# Mutating a minibinder against a bacterial hydrolase

The target is L-2-amino-thiazoline-4-carboxylic acid hydrolase from Bacillota, possibly a single domain of it: MTKINNNPTITNDEKVLAVRGAIEHRATWMSLMIDEAEKAGQDWESMARKAIKRCGCFHGNGISEKLKDKSDIKEFTELFLSDLVKKLFEMDIVELTEDKLAVEFHYCPLVSAWQKQGESDEKMEILCDIAMDGDRGIGESSDHFEFELGKTIAQGNSVCEVFFHKKK

The starting design is an 86-residue minibinder: NNERAYDLLKALLTAVSDDDEEVQDYLDVFEEVMEKMDDFGSDDDLMDFIVDKALEVHKKNGFKNKYALYAFLDFVLQYVRFLRNQ

The predicted pose of the binder on its target:
């Protein structure tokens, strides 16, 4: 039994389940491609982090283009966290001020996919941190916001903590 | 472009489905999404539309091929996010 607890409470919403299935499929491909790159002796971690961060930069630039006020964290939050995404990860917005967004994720479909594959707790922590390079890319693409990662489910905690801070 | 995305989606669906009608049904949804995506004011409404249409195909086929549904959703939701973030 792993030290990672990752149990959803939304279990009967057909749309949520379908999209979680798609996310789990992508997470499975991520881990398998990383595994094959590792077997081939490639610098798999650097490659994966660079690719996922670049993807995050695309998304962050897209959010910035839609913002009416580039520094408005409340508008950023509406674009960053759709209603569907909040259900997928069972997110709670625990703080939203003019200077800070704090979100708790109570479930992670990526971790669920890796658990089904039988990945070790150590590997899942690494895979989760690599996946967070997407959010790091969102932060790096912004002149106005910084991303901060707190504790994570993959580290054995009950939630993932995600923060965005308005730059001064 | 949308034509290259269509060809890629077809290849992905063909990899997980032997049912030509199922593959074409999903491709028809993709074309409908491309025609209508600018009609939606919010990303939530657009994503809801995409998931509804994909589930219609899945239900029509008796829920037999979840991997075609997953491949379609993963590809199309990401492609739409890419297009609207450009």
């Amino acid at each position: 039994m792993t030290k990672i607890n990752n149990n959803p409470t939304i279990t009967n919403d057909e749309k949520v389940l379908a999209v979680r299935g798609a996310i789990e499929h992508r997470a499975t491909w991520m881990s398998l491609m990383i595994d094959e790159a590792e077997k081939a002796g490639q610098d798999w971690e650097s490659m994966a982090r660079k690719a996922i961060k670049r993807c995050g930069c695309f998304h962050g630039n897209g959010i910035s283009e839609k913002l009416k006020d580039k520094s408005d964290i409340k508008e950023f939050t509406e674009l960053f966290l759709s209603d569907l995404v909040k259900k997928l990860f069972e997110m709670d917005i625990v703080e939203l001020t003019e200077d800070k967004l704090a979100v708790e994720f109570h479930y992670c479909p990526l971790v669920s996919a890796w658990q089904k594959q039988g990945e070790s707790d150590e590997k899942m922590e690494i895979l989760c941190d690599i996946a967070m390079d997407g959010d790091r890319g969102i932060g790096e693409s912004s002149d106005h916001f910084e991303f901060e990662l707190g504790k994570t489910i993959a580290q054995g905690n009950s939630v993932c903590e995600v923060f965005f801070h308005k730059k001064k | 472009n949308n034509e290259r995305a269509y060809d890629l989606l077809k290849a992905l669906l063909t990899a997980v489905s032997d049912d030509d009608e199922e593959v074409q049904d999903y491709l028809d949804v993709f074309e409908e999404v491309m025609e209508k995506m600018d009609d939606f004011g919010s990303d939530d409404d657009l994503m809801d539309f995409i998931v509804d249409k994909a589930l219609e195909v899945h239900k029509k086929n008796g829920f037999k091929n979840k991997y075609a549904l997953y491949a379609f959703l993963d590809f199309v939701l990401q492609y739409v996010r890419f297009l609207r973030n450009q």

The site is mostly helical. One stretch of the target runs from charged E14 and K15, through the small or nonpolar A18, V19, G21 and A22, to H25 and R26. Target H59, G62 and K66 form a second patch, and S82 to L84 a third. The starting binder meets this surface with helices 3 and 4.

All structures and binding effects here are computational predictions, with nothing measured. Each variant is built on and compared with the template, meaning the best design so far.

## 1. D74S

Binder D74, in helix 4, lies against target R26 and forms a salt bridge with it. Following D74S, the complex shows impaired predicted binding. The variant cannot be placed reliably on the target, perhaps because serine lacks both the reach and the charge to engage the arginine.

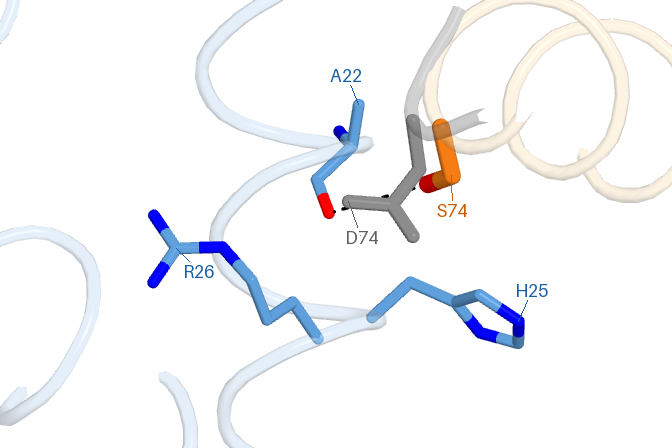
D74S beside target A22, H25 and R26, with the old side chain gray, the new one orange and target residues blue. Only one of the repeated predictions is pictured each time, with dashes for its possible hydrogen bonds; the text counts only contacts that most of the models share.

## 2. L55S and L73I

Binder L55, in helix 3, rests against target E14 and K15, while L73, in helix 4, covers target A18. Set against the template, the L55S/L73I variant has inferior predicted binding. Its position is uncertain. Serine removes nonpolar surface and isoleucine branches closer to the backbone, so either could loosen the fit.

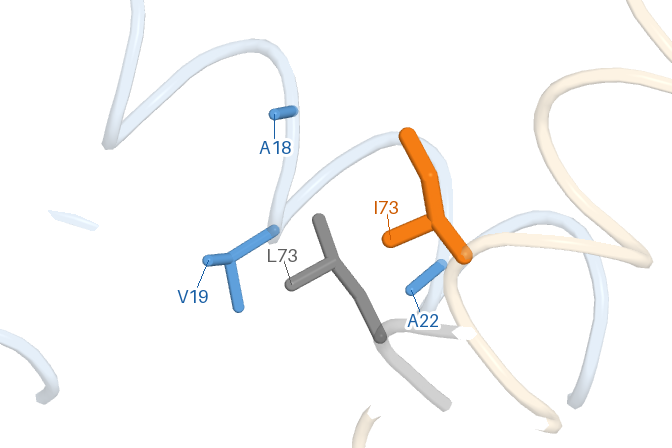
L73I near target A18, V19 and A22.

## 3. D48N, L73V and R84K

Binder D48 forms a salt bridge with target K15, and L73 contacts target A18. Binder R84 makes a backbone hydrogen bond to target K66, despite their like charges. Should all three mutations be made, recognition is expected to deteriorate. No dependable complex emerges. A lost charge pair or a shortened side chain could be responsible, but the effects cannot be separated.

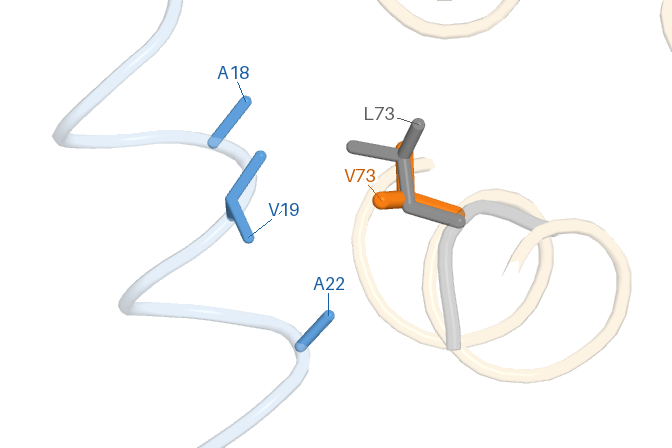
L73V facing target A18, V19 and A22.

## 4. Q78W

Binder Q78, in helix 4, only grazes target R26. Following Q78W, the modelled complex shows impaired binding. The arrangement is too uncertain to inspect, though the bulky indole may crowd the arginine.

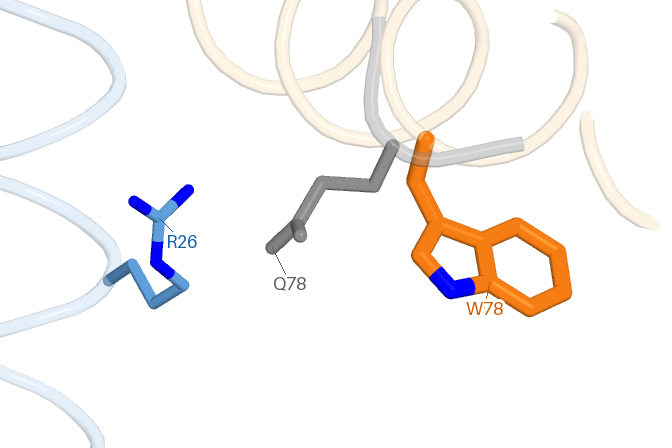
Q78W next to target R26.

## 5. D44N and Q86K

Binder D44, in helix 3, contacts target S82 and D83 and hydrogen-bonds to the backbone of D83, bringing two acids close together. The binder's terminal Q86 brushes target E65. Compared with the template, the D44N/Q86K variant is computed to bind less well. Both mutations look electrostatically helpful, and there are no reliable contacts to explain the result. The starting design remains the template.

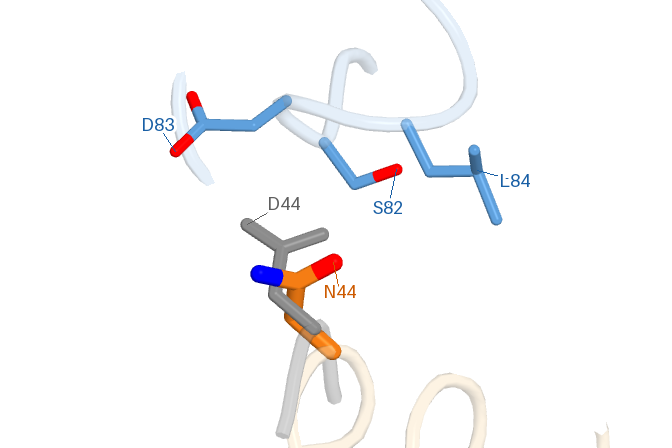
D44N with target S82, D83 and L84.

## 6. D48N and Y70H

Binder D48, in helix 3, pairs with target K15, and Y70, in helix 4, lies across target G21, A22 and H25. Should D48N and Y70H be made, recognition is predicted to improve, and both enter the template.

N48 holds target K15 through a hydrogen bond, while H70 keeps only the contact with target G21. Binder D74 gains a hydrogen bond to target H25, and binder D44 loses its hold on target D83. The smaller ring may let H25 approach D74, although neither mutation is tested alone. D48N evidently can be tolerated, which shifts suspicion in variant 3 toward its companions.

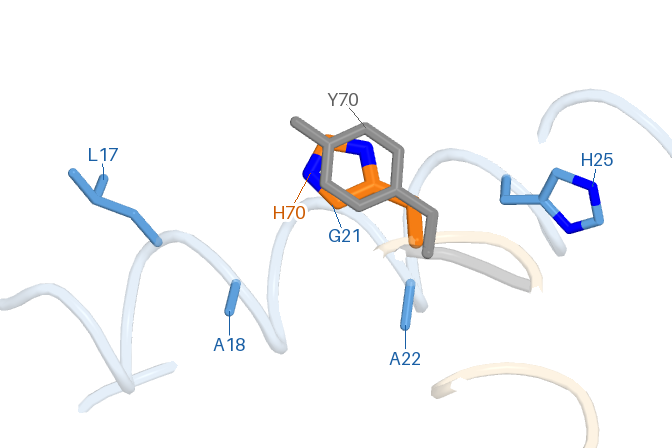
Y70H among target A18, G21, A22 and H25.

## 7. L73N

Binder L73 still covers target A18. Following L73N, predicted binding is severely impaired. The binder has no convincing placement, plausibly because a polar amide finds no hydrogen-bonding partner in an alanine methyl group.

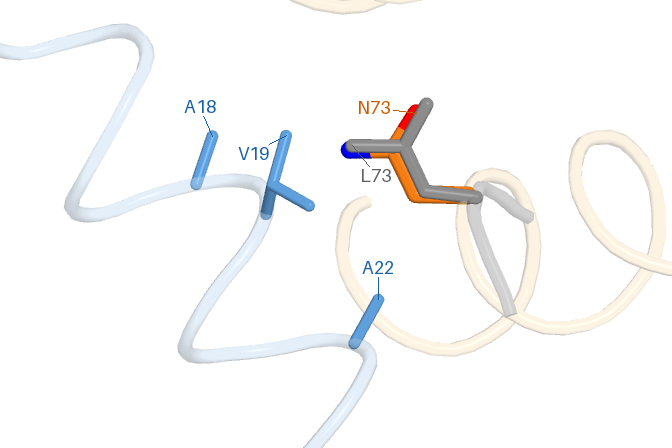
L73N opposite target A18, V19 and A22.

## 8. F63L and D74P

Binder F63, in a loop, skims target E14. Binder D74 now contacts target A22, hydrogen-bonds to H25 and forms a salt bridge with R26. Against the template, the F63L/D74P variant has far inferior predicted binding. Its geometry is unresolved. Proline is the likelier cause, since it removes the carboxylate and may distort helix 4, but F63L could contribute.

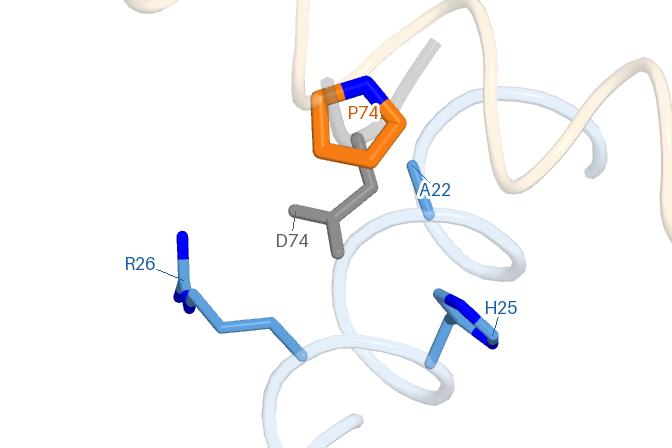
D74P beside target A22, H25 and R26.

## 9. L77P

In this template, binder L77 in helix 4 makes only marginal contact with target V19. Should L77P be made, recognition is expected to continue about unaltered, so the template keeps leucine.

P77 has no lasting target contact. Binder L12 and M47 gain contacts with target W29 and V19, respectively, while binder D44 loses a hydrogen bond to target S82. These shifts may offset one another, though they do not explain why a helical proline is tolerated.

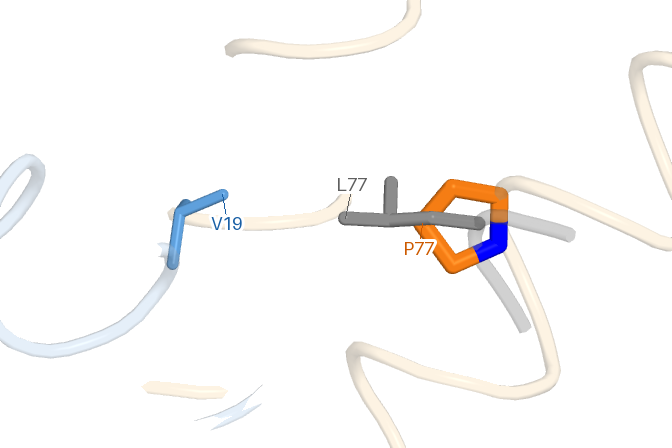
L77P near target V19.

## 10. L55N and D74Q

Binder L55 lies along target E14 and K15, and binder D74 engages target A22, H25 and R26. Following L55N and D74Q, the complex shows greatly impaired computed binding. New contacts cannot be assigned with confidence. Asparagine may spoil nonpolar packing, while the longer, neutral glutamine may substitute poorly for aspartate.

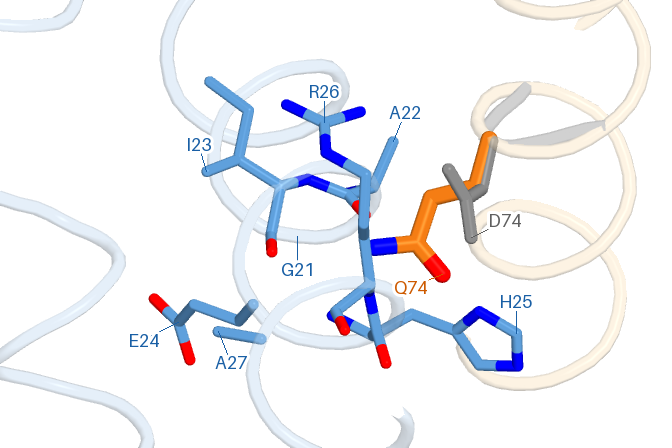
D74Q, with the variant superimposed on the template's pose, beside target G21 through A27.

## 11. D43Y and L55F

In helix 3, binder D43 forms a salt bridge with target K66, and L55 meets target E14 and K15. Set against the template, the D43Y/L55F variant is predicted to bind far worse. No trustworthy binding mode appears. The lost charge, an ill-fitting aromatic ring or both could account for this.

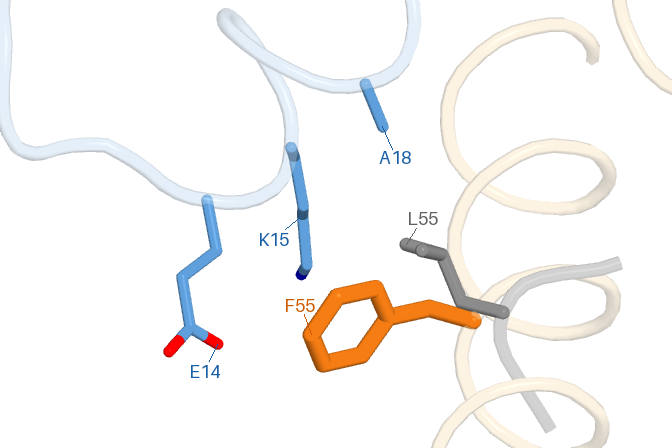
L55F with target E14, K15 and A18.

## 12. L73F

Binder L73 sits against target A18. Should it become phenylalanine, recognition is predicted to deteriorate sharply. The model leaves the binder's position in doubt. Together with L73N, this suggests that the position needs leucine's size and shape as well as its nonpolar character.

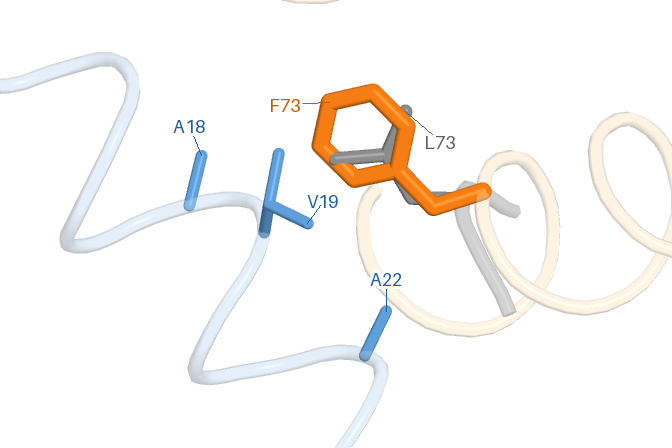
L73F beside target A18, V19 and A22.

## 13. K59R

Binder K59, in helix 3, pairs with target E14 in the starting design but has no persistent partner in the template, which is still variant 6. Following K59R, the complex shows improved predicted binding, and the mutation is kept. R59 restores the salt bridge to target E14, probably because arginine's longer reach and broad guanidinium group make the carboxylate easier to hold.

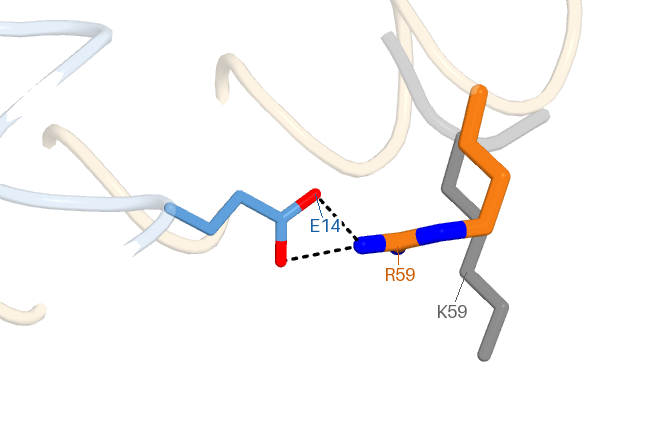
K59R and target E14.

## 14. A71M and N85S

In helix 4, binder A71 touches target H25, while N85 rests on target G62 and hydrogen-bonds to target K66. Compared with the template, the A71M/N85S variant has superior predicted binding, and both mutations carry forward.

M71 keeps the contact with target H25, which binder D74 no longer presses against. S85 only brushes target F58, G62 and E65. Methionine may cover the histidine ring more fully, but the contacts neither explain the gain clearly nor assign it to one mutation.

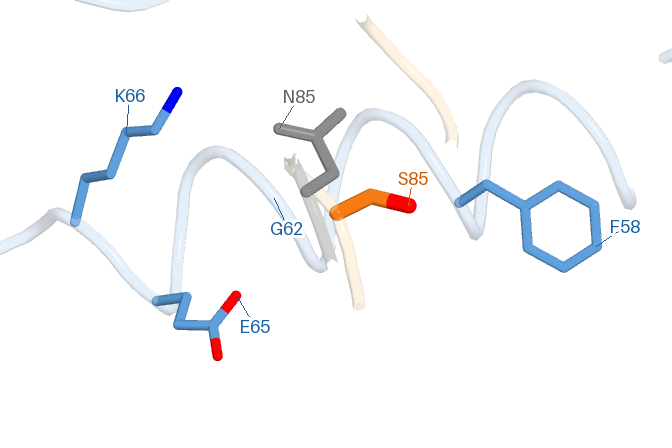
N85S near target F58, G62, E65 and K66.

## 15. Y6R, V16Y and V51A

Binder Y6 and V16, in helix 1, make no consistent target contact, while V51, in helix 3, touches target K15 and V19. Should all three mutations be made, recognition is expected to improve greatly, and this variant becomes the template.

R6 finds no stable partner, but Y16 lies against target H25 and hydrogen-bonds to both H25 and W29. A51 retains only target K15. Binder L12 now meets target W29, binder N48 settles against target K15, and binder D44 hydrogen-bonds to the backbone of target L84. Tyrosine may recruit helix 1 while alanine lets helix 3 sit closer, though their shares are unknown.

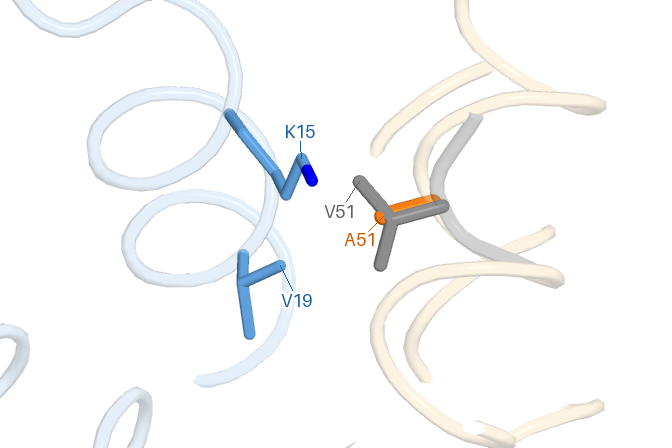
V51A beside target K15 and V19.

## What this target wants from a binder

Variant 15 is the best design overall, with predicted binding far better than the start and a confidently modelled interface. It carries Y6R, V16Y, D48N, V51A, K59R, Y70H, A71M and N85S.

Its sequence is: NNERARDLLKALLTAYSDDDEEVQDYLDVFEEVMEKMDDFGSDDDLMNFIADKALEVHRKNGFKNKYALHMFLDFVLQYVRFLRSQ

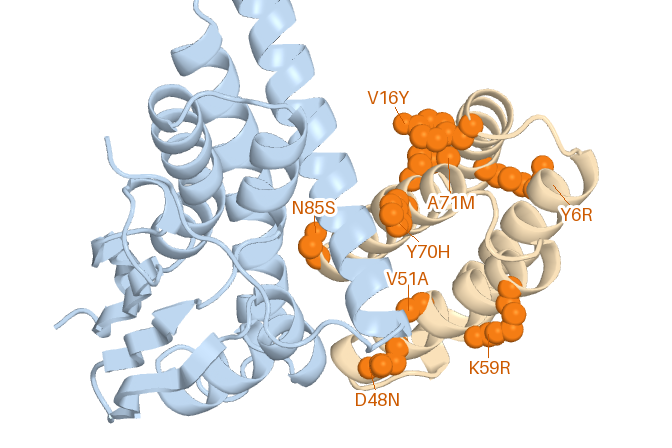
The final complex, with the target pale blue, the binder pale orange and side chains that differ from the start as orange spheres.

The clearest lessons come from single mutations. The predictions favor binder L73 over target A18 and binder R59 opposite target E14. They also favor binder D74, which in the final model hydrogen-bonds to target H25 and the R26 backbone, without its earlier salt bridge.

Combined mutations give more tentative support to leucine at binder position 55, a small residue at 51 and a neutral amide at 48, all against target K15. Around target G21, H25 and W29, they favor binder H70, M71 and the hydrogen-bonding aromatic Y16. The best design also retains the acids D43 and D52 opposite target K66 and K15, and D44 beside target S82 to L84.

The predictions disfavor a polar or aromatic residue at binder position 73, tryptophan at 78 and loss of the aspartate at 74. Every variant that replaces L55 also fares worse, although always alongside another mutation.